Substitutions in a nanobody designed against an SPW repeat protein

The starting design was a nanobody (VHH) that sat with all three CDR loops against helices and loops of its target, an SPW repeat protein from Planctomycetaceae. Every structure and binding outcome described here was computed, not measured. Residues are numbered sequentially along each chain, not by an antibody scheme.

Target sequence: MQGFVKFNKGVMSMPKPIKAWLFVLIFFNGFTPILFLHHTEAQATLAAIFGAALLMSFLTARFGFTRILGLGHILWIPLVGWLAMRLNQIPPDDSFGLWVRGVIVVNSLSLIMDIIDVIRYARGDHKELVPDL

Starting nanobody: QVQLVESGGGLAKPGGSLRLSCVATGTIDGYYIMGWYRQAPGKDRELVAEIKSLGDTKYADSVKGRFTISRDDAKNAVYLQMSDLKSEDTAVYYCNIRLYGYGFFHGDTASYWGQGTRVTVSS

Co-folded model of the target and the binder:
Amino acid sequence: MQGFVKFNKGVMSMPKPIKAWLFVLIFFNGFTPILFLHHTEAQATLAAIFGAALLMSFLTARFGFTRILGLGHILWIPLVGWLAMRLNQIPPDDSFGLWVRGVIVVNSLSLIMDIIDVIRYARGDHKELVPDL
Amino acid sequence: QVQLVESGGGLAKPGGSLRLSCVATGTIDGYYIMGWYRQAPGKDRELVAEIKSLGDTKYADSVKGRFTISRDDAKNAVYLQMSDLKSEDTAVYYCNIRLYGYGFFHGDTASYWGQGTRVTVSS
Repeated sequence: MQGFVKFNKGVMSMPKPIKAWLFVLIFFNGFTPILFLHHTEAQATLAAIFGAALLMSFLTARFGFTRILGLGHILWIPLVGWLAMRLNQIPPDDSFGLWVRGVIVVNSLSLIMDIIDVIRYARGDHKELVPDL
Repeated sequence: QVQLVESGGGLAKPGGSLRLSCVATGTIDGYYIMGWYRQAPGKDRELVAEIKSLGDTKYADSVKGRFTISRDDAKNAVYLQMSDLKSEDTAVYYCNIRLYGYGFFHGDTASYWGQGTRVTVSS
């Protein structure tokens, strides 16, 4: 629980553009899939964001609010791959099909940034992103 | 980009007072620490006082009880009230801001310095 609190304090200390991007991620992965709960794709997306929340809390508690949090969305790798493989069965002509494609795009962009953060962490950038959390 | 403009330096007698001002221009967003450093001739630059975006302050031991840092969020300004001045307080005083989470995709830290304002304390 202390990791969850520290993680959220760190997020709330970020500049507005970063917080806006995080809201976009939560919108596509947390709020929107509730509209599509009868679809397995939405269930998997919600499971992945819940897993990410747990992993972010653990990583923050164990390592601090650092670039290691790029590992927090590791479940999005199999999710995006699986959603991409299913696109032939999901036409883009309704809100569900558009949402699936939106998740693929948004989560892929996030994963690119996450990879950069992990590389920087591995190369020695272990400092907390915000002091005195 | 952030620019810092210091003012309020000058000549003071021992036991006197001065008030330094630092006004920041540009975009200030997220967590930050603003503060004052000083550099006497032949010495390294040292922290004098700092104030964090959430209000916490920190002072060098040599100035505790004599100097007070404060902040005006409406003007993006930080102030150093210097009282009971001593000759060892003679230095160039620099304003600094450290911005955290700067660098949109990578959460980088940025640091900006003012040009400095001279404080001389002599009889």

In CDR1, D29 lay against target P15 and K16 and hydrogen-bonded to the K16 backbone, while Y31 made a backbone-to-backbone hydrogen bond with target S13 and rested on V130 and P131. K52 of CDR2 formed a salt bridge with target D132. In CDR3, Y100 touched target P131, F105 touched target M113, the backbones of H106 and G107 hydrogen-bonded to target R67, and D108 paired with target R67 and R120. Each round modified the best design so far, called the incumbent.

Round 1, G30S/F105Q/T109S, was predicted to be deleterious. G30 and T109 had only grazed the target, whereas F105 had covered target M113. The variant could not be placed reliably, perhaps because polar glutamine is a poor partner for methionine, although the three effects cannot be separated.

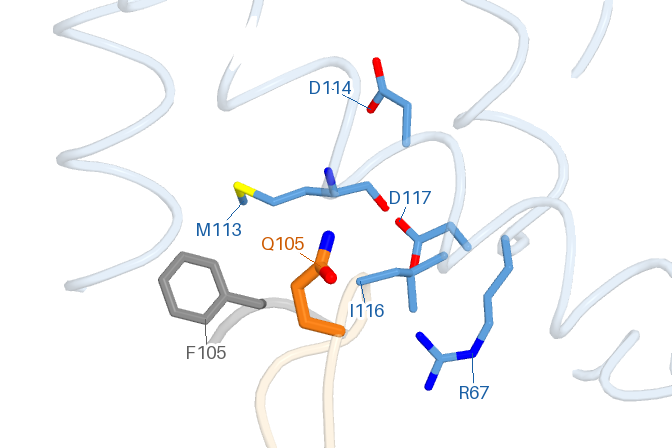
F105Q is shown near target M113, I116 and D117, with the old side chain gray, the new one orange and target residues blue. The close-ups each come from a single predicted structure, whose polar contacts are dashed; the text follows the consensus of the predictions, so the two can differ.

In round 2, D29Y/D108Y was also predicted to be deleterious. Bulky neutral rings replaced the aspartate beside target P15 and K16 and the one paired with target R67 and R120. No dependable binding mode emerged, plausibly because these basic surroundings favor acids.

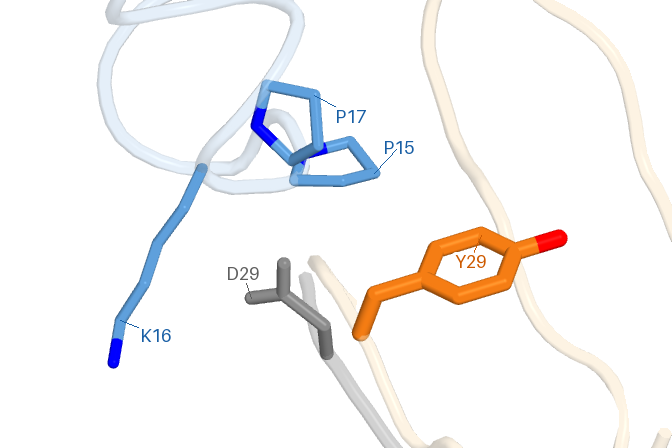
D29Y is overlaid on the earlier pose beside target P15, K16 and P17.

For F105I/A110Y in round 3, the predicted effect was neutral, and the starting design remained the incumbent. Isoleucine preserved the hydrophobic contact with target M113, and neither residue at binder position 110 held a lasting contact.

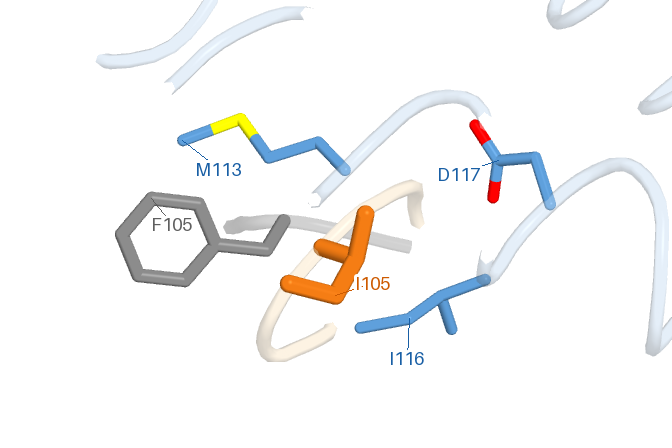
F105I is shown with target M113, I116 and D117.

Round 4 combined Y100S/H106F/D108G, which was predicted to be deleterious. It removed the ring on target P131 and the carboxylate serving target R67 and R120, and altered a residue whose backbone bonded to R67. Any of these could explain why the model found no convincing placement.

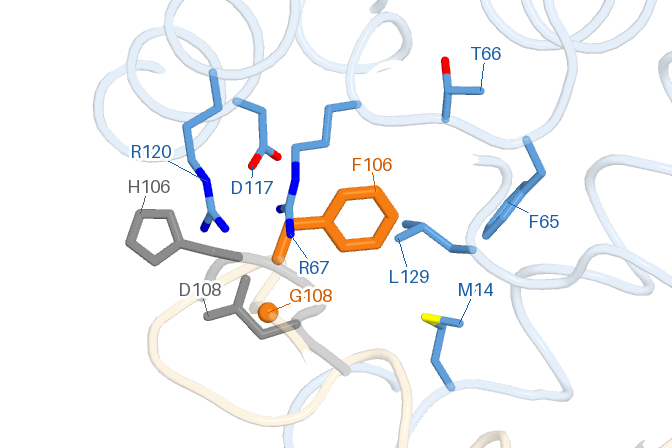
H106F and D108G are shown with target R67, D117, R120 and L129.

The round 5 set, G30L/F104W/F105D, was predicted to be deleterious as well. Leucine added bulk where glycine had skimmed target S13 to P15, tryptophan enlarged an unengaged residue, and aspartate put a charge where phenylalanine had met target M113. The variant's position was uncertain, so crowding and lost hydrophobic contact are only possible causes.

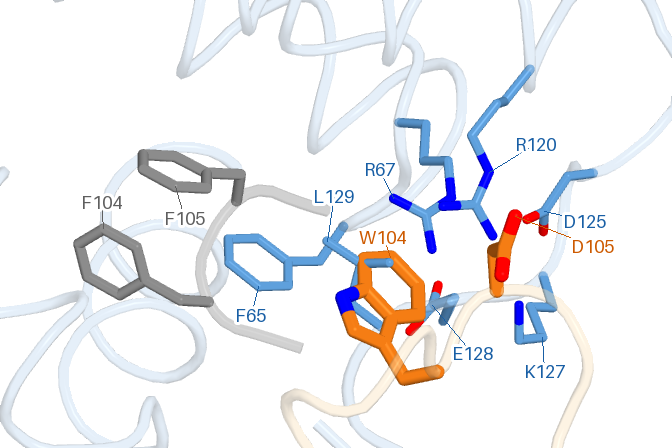
F104W and F105D are overlaid on the earlier pose with target R67, R120, D125 and K127.

Round 6 brought Y100F/F104L/G107D, which was predicted to be beneficial and became the incumbent. F100 stayed on target P131. Unlike its predecessor, L104 nestled against target M113 and I116, with its backbone bonded to R120. D107 exchanged glycine's backbone bond to target R67 for salt bridges with R120 and K127, despite the nearby negative charge of D125.

The nanobody also shifted, bringing its Y102 onto target I18, while H106 lost its backbone bond and D108 its salt bridges. The new hydrophobic and ionic contacts presumably outweighed these losses.

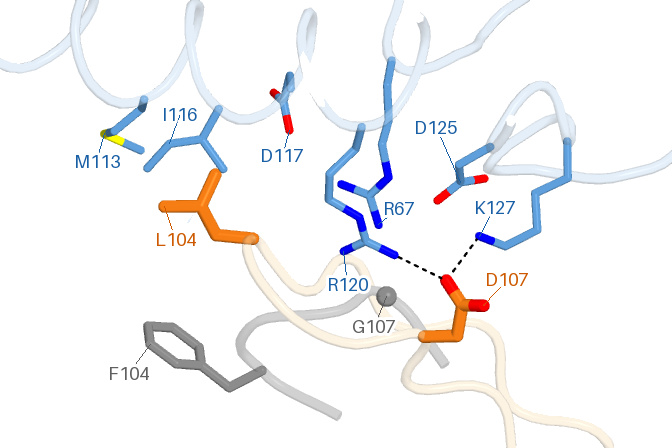
G107D and F104L are shown near target M113, I116, R120 and K127, with the old binder overlaid on the new pose.

F105I/D107E, in round 7, was predicted to be beneficial and was carried forward. I105 only brushed target I116, on which F105 had come to rest, and E107 gave up the salt bridges of D107. However, the neighboring D108 regained its pairing with target R67. The acids seemed able to share this job, but the contacts do not clearly explain the gain.

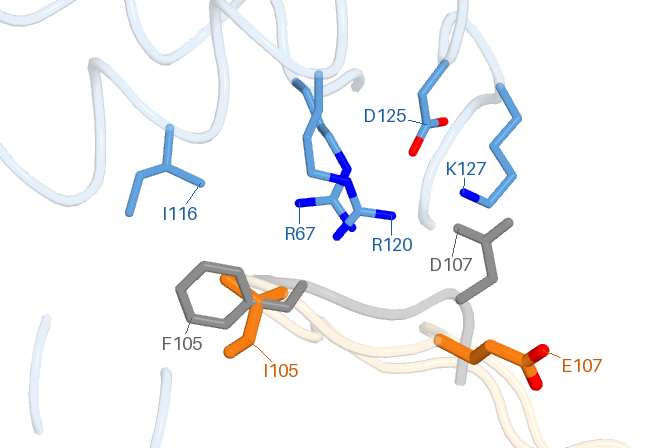
D107E and F105I are shown with target R67, I116, R120 and K127.

Round 8 tested Y31F/L104W, with a deleterious predicted effect. F31 kept its backbone bond to target S13 but no longer pressed against that residue. W104 retained target M113 and I116 and reached I18 and D117, yet lost the backbone bond to R120. Binder H106 also lost a bond to that arginine, suggesting that the large indole disturbed the loop.

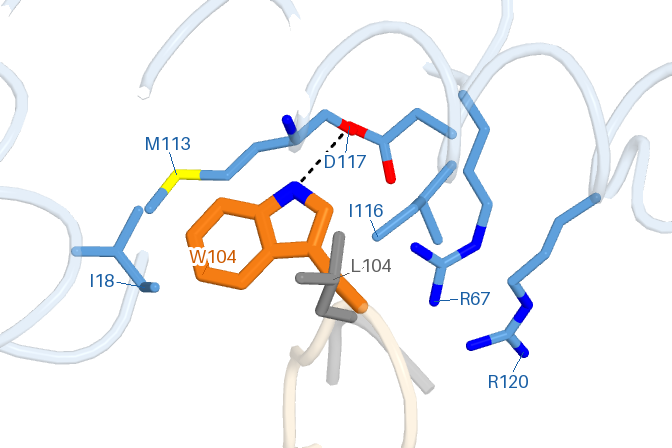
L104W is shown with target I18, M113, I116, D117 and R120.

In round 9, D29E/F100Y was predicted to be strongly deleterious. Glutamate kept the charge of D29 but lost its close fit on target P15 and K16 and its bond to the K16 backbone. Y100 still touched target P131. The extra length at position 29 is thus the likelier cause, though the restored hydroxyl may have contributed.

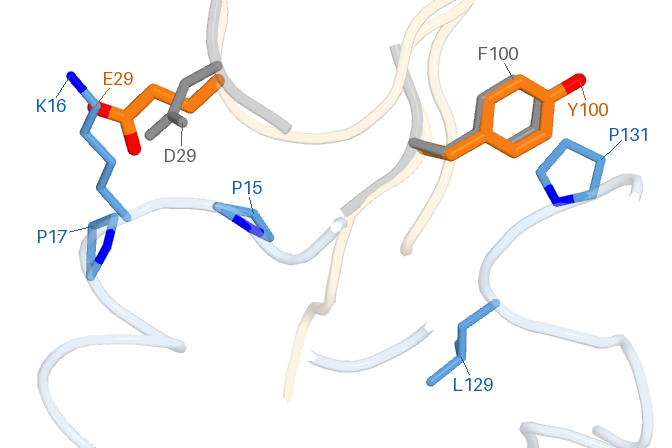
D29E and F100Y are shown with target P15, K16 and P131.

The prediction for round 10, Y31T/D108W, was strongly deleterious too. Threonine offers much less surface than the ring that had spanned target S13, V130 and P131, and tryptophan cannot replace salt bridges to target R67 and K127. The model gave no trustworthy arrangement of the complex.

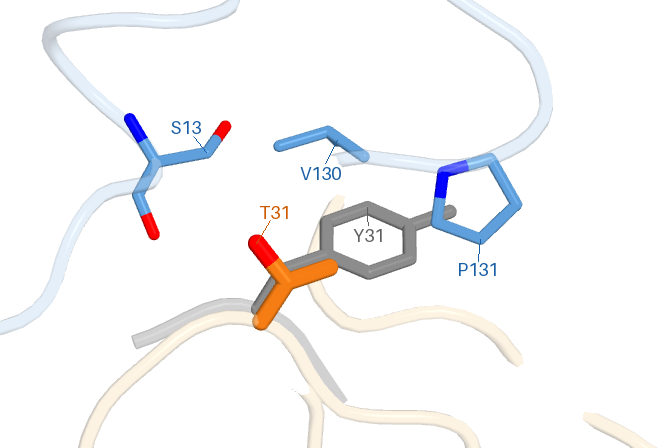
Y31T is overlaid on the earlier pose beside target S13, V130 and P131.

Round 11 introduced Y31R/Y102D/L104R, again predicted to be strongly deleterious. Charges replaced three side chains that had covered nonpolar target surface: Y31 on V130 and P131, Y102 on I18, and L104 on M113 and I116. The cost of burying charge may be why the variant could not be positioned with confidence.

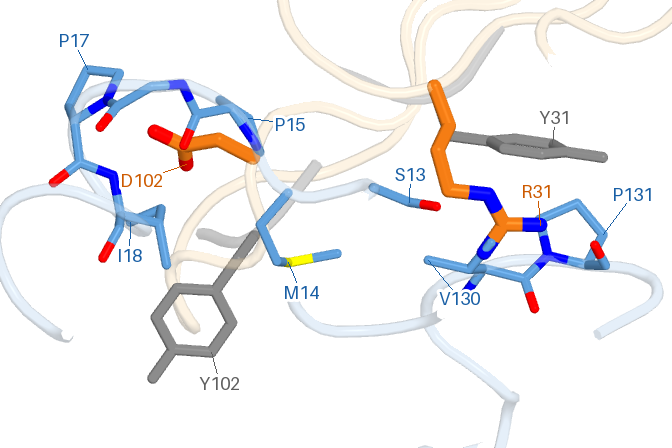
Y31R and Y102D are overlaid on the earlier pose near target S13, I18, V130 and P131.

E107D/D108E/S111D was predicted to be beneficial in round 12 and gave the next incumbent. Where E107 had been idle, D107 formed salt bridges with target R67, R120 and K127 together. E108 relinquished the contacts of D108, and position 111 remained unengaged. Elsewhere, binder Y31 gained a hydrogen bond to target D132, while K52 touched that residue without its former salt bridge. A short acid at 107 may suit the basic cluster particularly well in this loop sequence.

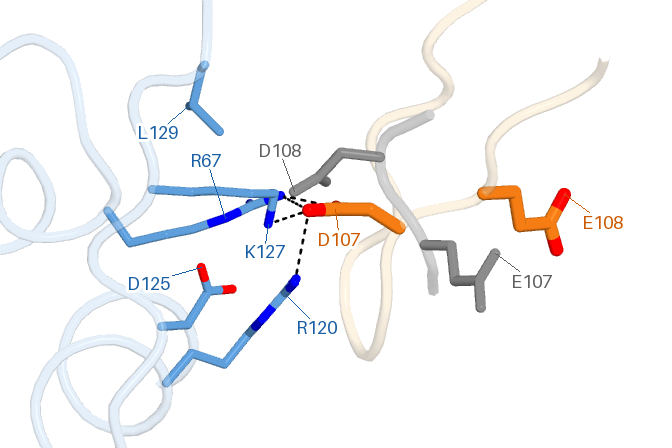
E107D and D108E are shown with target R67, R120, D125 and K127.

Round 13, T109P/A110Y, was predicted to be beneficial and was kept. Neither position held a steady target contact before or after. The I105 backbone gained a bond to target R120 as the G103 backbone lost one, so the contacts offer little explanation. Proline may have restrained CDR3 in a useful shape, but it was not tested alone.

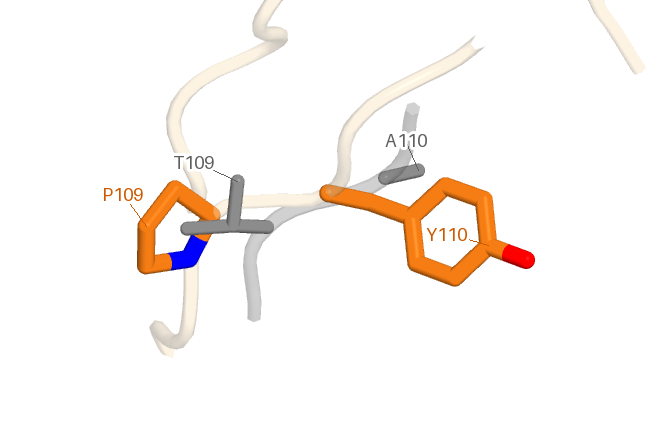
T109P and A110Y are shown with no target residue close enough to draw.

In round 14, the predicted effect of Y31A/Y102K was deleterious. Y31 had lain along target V130 to D132, and Y102 against target M14, P15, I18 and L129. Without these rings the nanobody adopted a different pose, with A31 on target N88 and P91, suggesting that the tyrosines helped hold it at the original site.

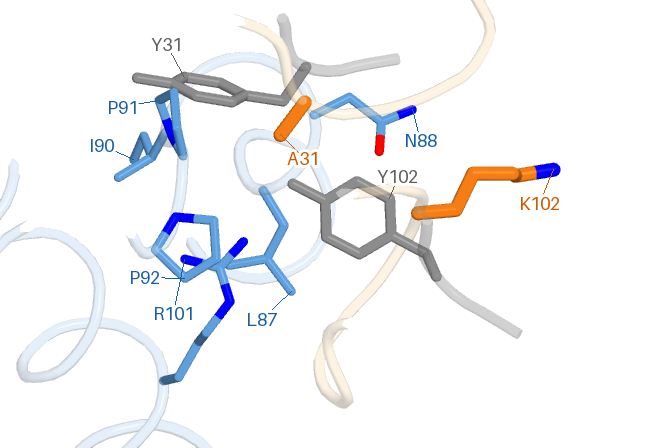
Y31A and Y102K are shown near target N88 and P91, with the old binder overlaid on the new pose.

Y31K/K52N followed in round 15 and was predicted to be strongly deleterious. Both original residues had touched target D132, and Y31 had also covered V130 and P131. Lysine might in principle pair with D132, but no reliable complex appeared, consistent with a need for the ring.

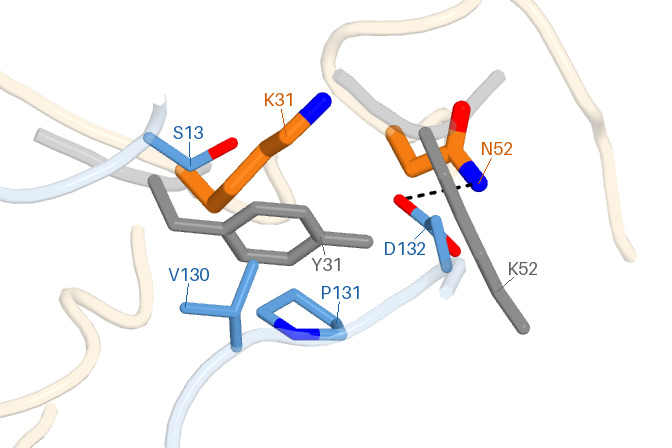
Y31K and K52N are shown with target S13, V130, P131 and D132.

For round 16, D29Y/L54N/G103L, the prediction was strongly deleterious. D29 had held target P15 and K16, L54 had lain on target D132 and L133, and G103 had skirted target R67 and R120. The variant sat differently, with its L103 on target I104 and its other new residues just reaching target N88 and Q89. Lost contacts or a crowded CDR3 could have displaced it.

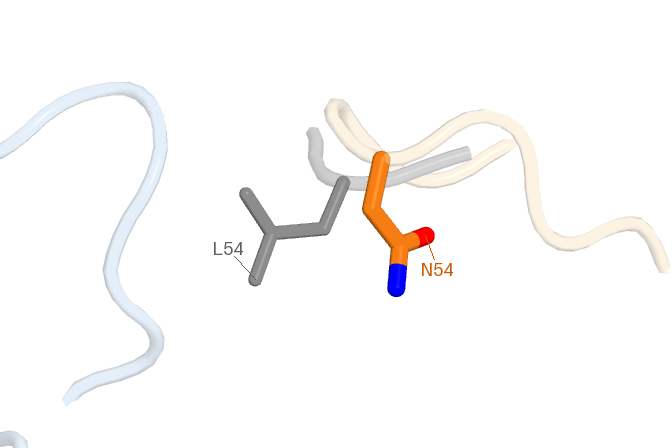
L54N is shown with the old binder overlaid on the new pose and no target residue close enough to draw.

Round 17 paired D29Y/Y102F and was predicted to be strongly deleterious. D29 and Y102 had hydrogen-bonded to the target backbone at K16 and L129, respectively, and the variant had no well-defined placement. Because every variant containing D29Y had fared poorly, the importance of the Y102 hydroxyl remained unresolved.

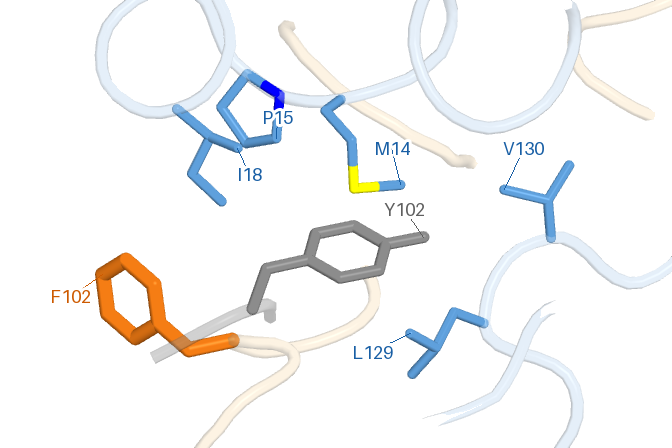
Y102F is overlaid on the earlier pose beside target M14, P15, I18 and L129.

The best design overall was the incumbent from round 13, predicted to be far better than the start. It carried Y100F/F104L/F105I/G107D/D108E/T109P/A110Y/S111D, all in CDR3, and its interface was modelled with confidence.

Final nanobody: QVQLVESGGGLAKPGGSLRLSCVATGTIDGYYIMGWYRQAPGKDRELVAEIKSLGDTKYADSVKGRFTISRDDAKNAVYLQMSDLKSEDTAVYYCNIRLFGYGLIHDEPYDYWGQGTRVTVSS

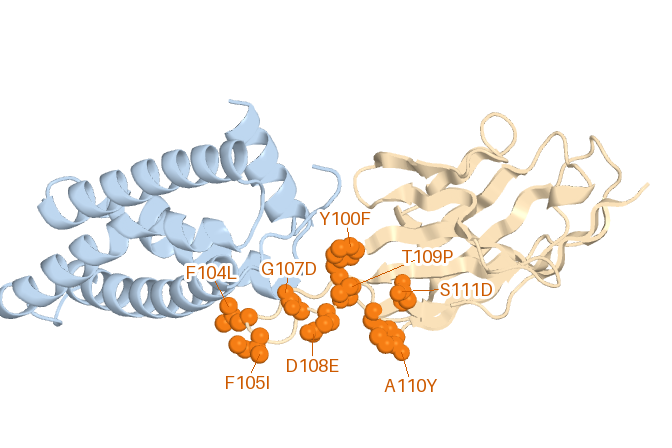
The whole final complex is shown with the target pale blue, the binder pale orange and side chains that differ from the start as orange spheres.

For this target, the predictions favor a binder with a short acid at 29 against target P15 and K16, tyrosine at 31 along target V130 to D132, and tyrosine at 102 among target M14, P15, I18 and L129. They also favor phenylalanine at 100 on target P131, leucine at 104 on target M113 and I116, and a CDR2 that keeps K52 and L54 beside target D132. The target's basic cluster of R67, R120 and K127 appears best met by an aspartate at binder position 107 or 108, with 107 serving in the best design.

Since substitutions always came in groups, these individual preferences are inferences. With that caution, the predictions argue against enlarging binder D29, replacing Y31 or Y102, putting tryptophan or arginine at 104 or a polar residue at 105, and removing the acid that faces the basic cluster.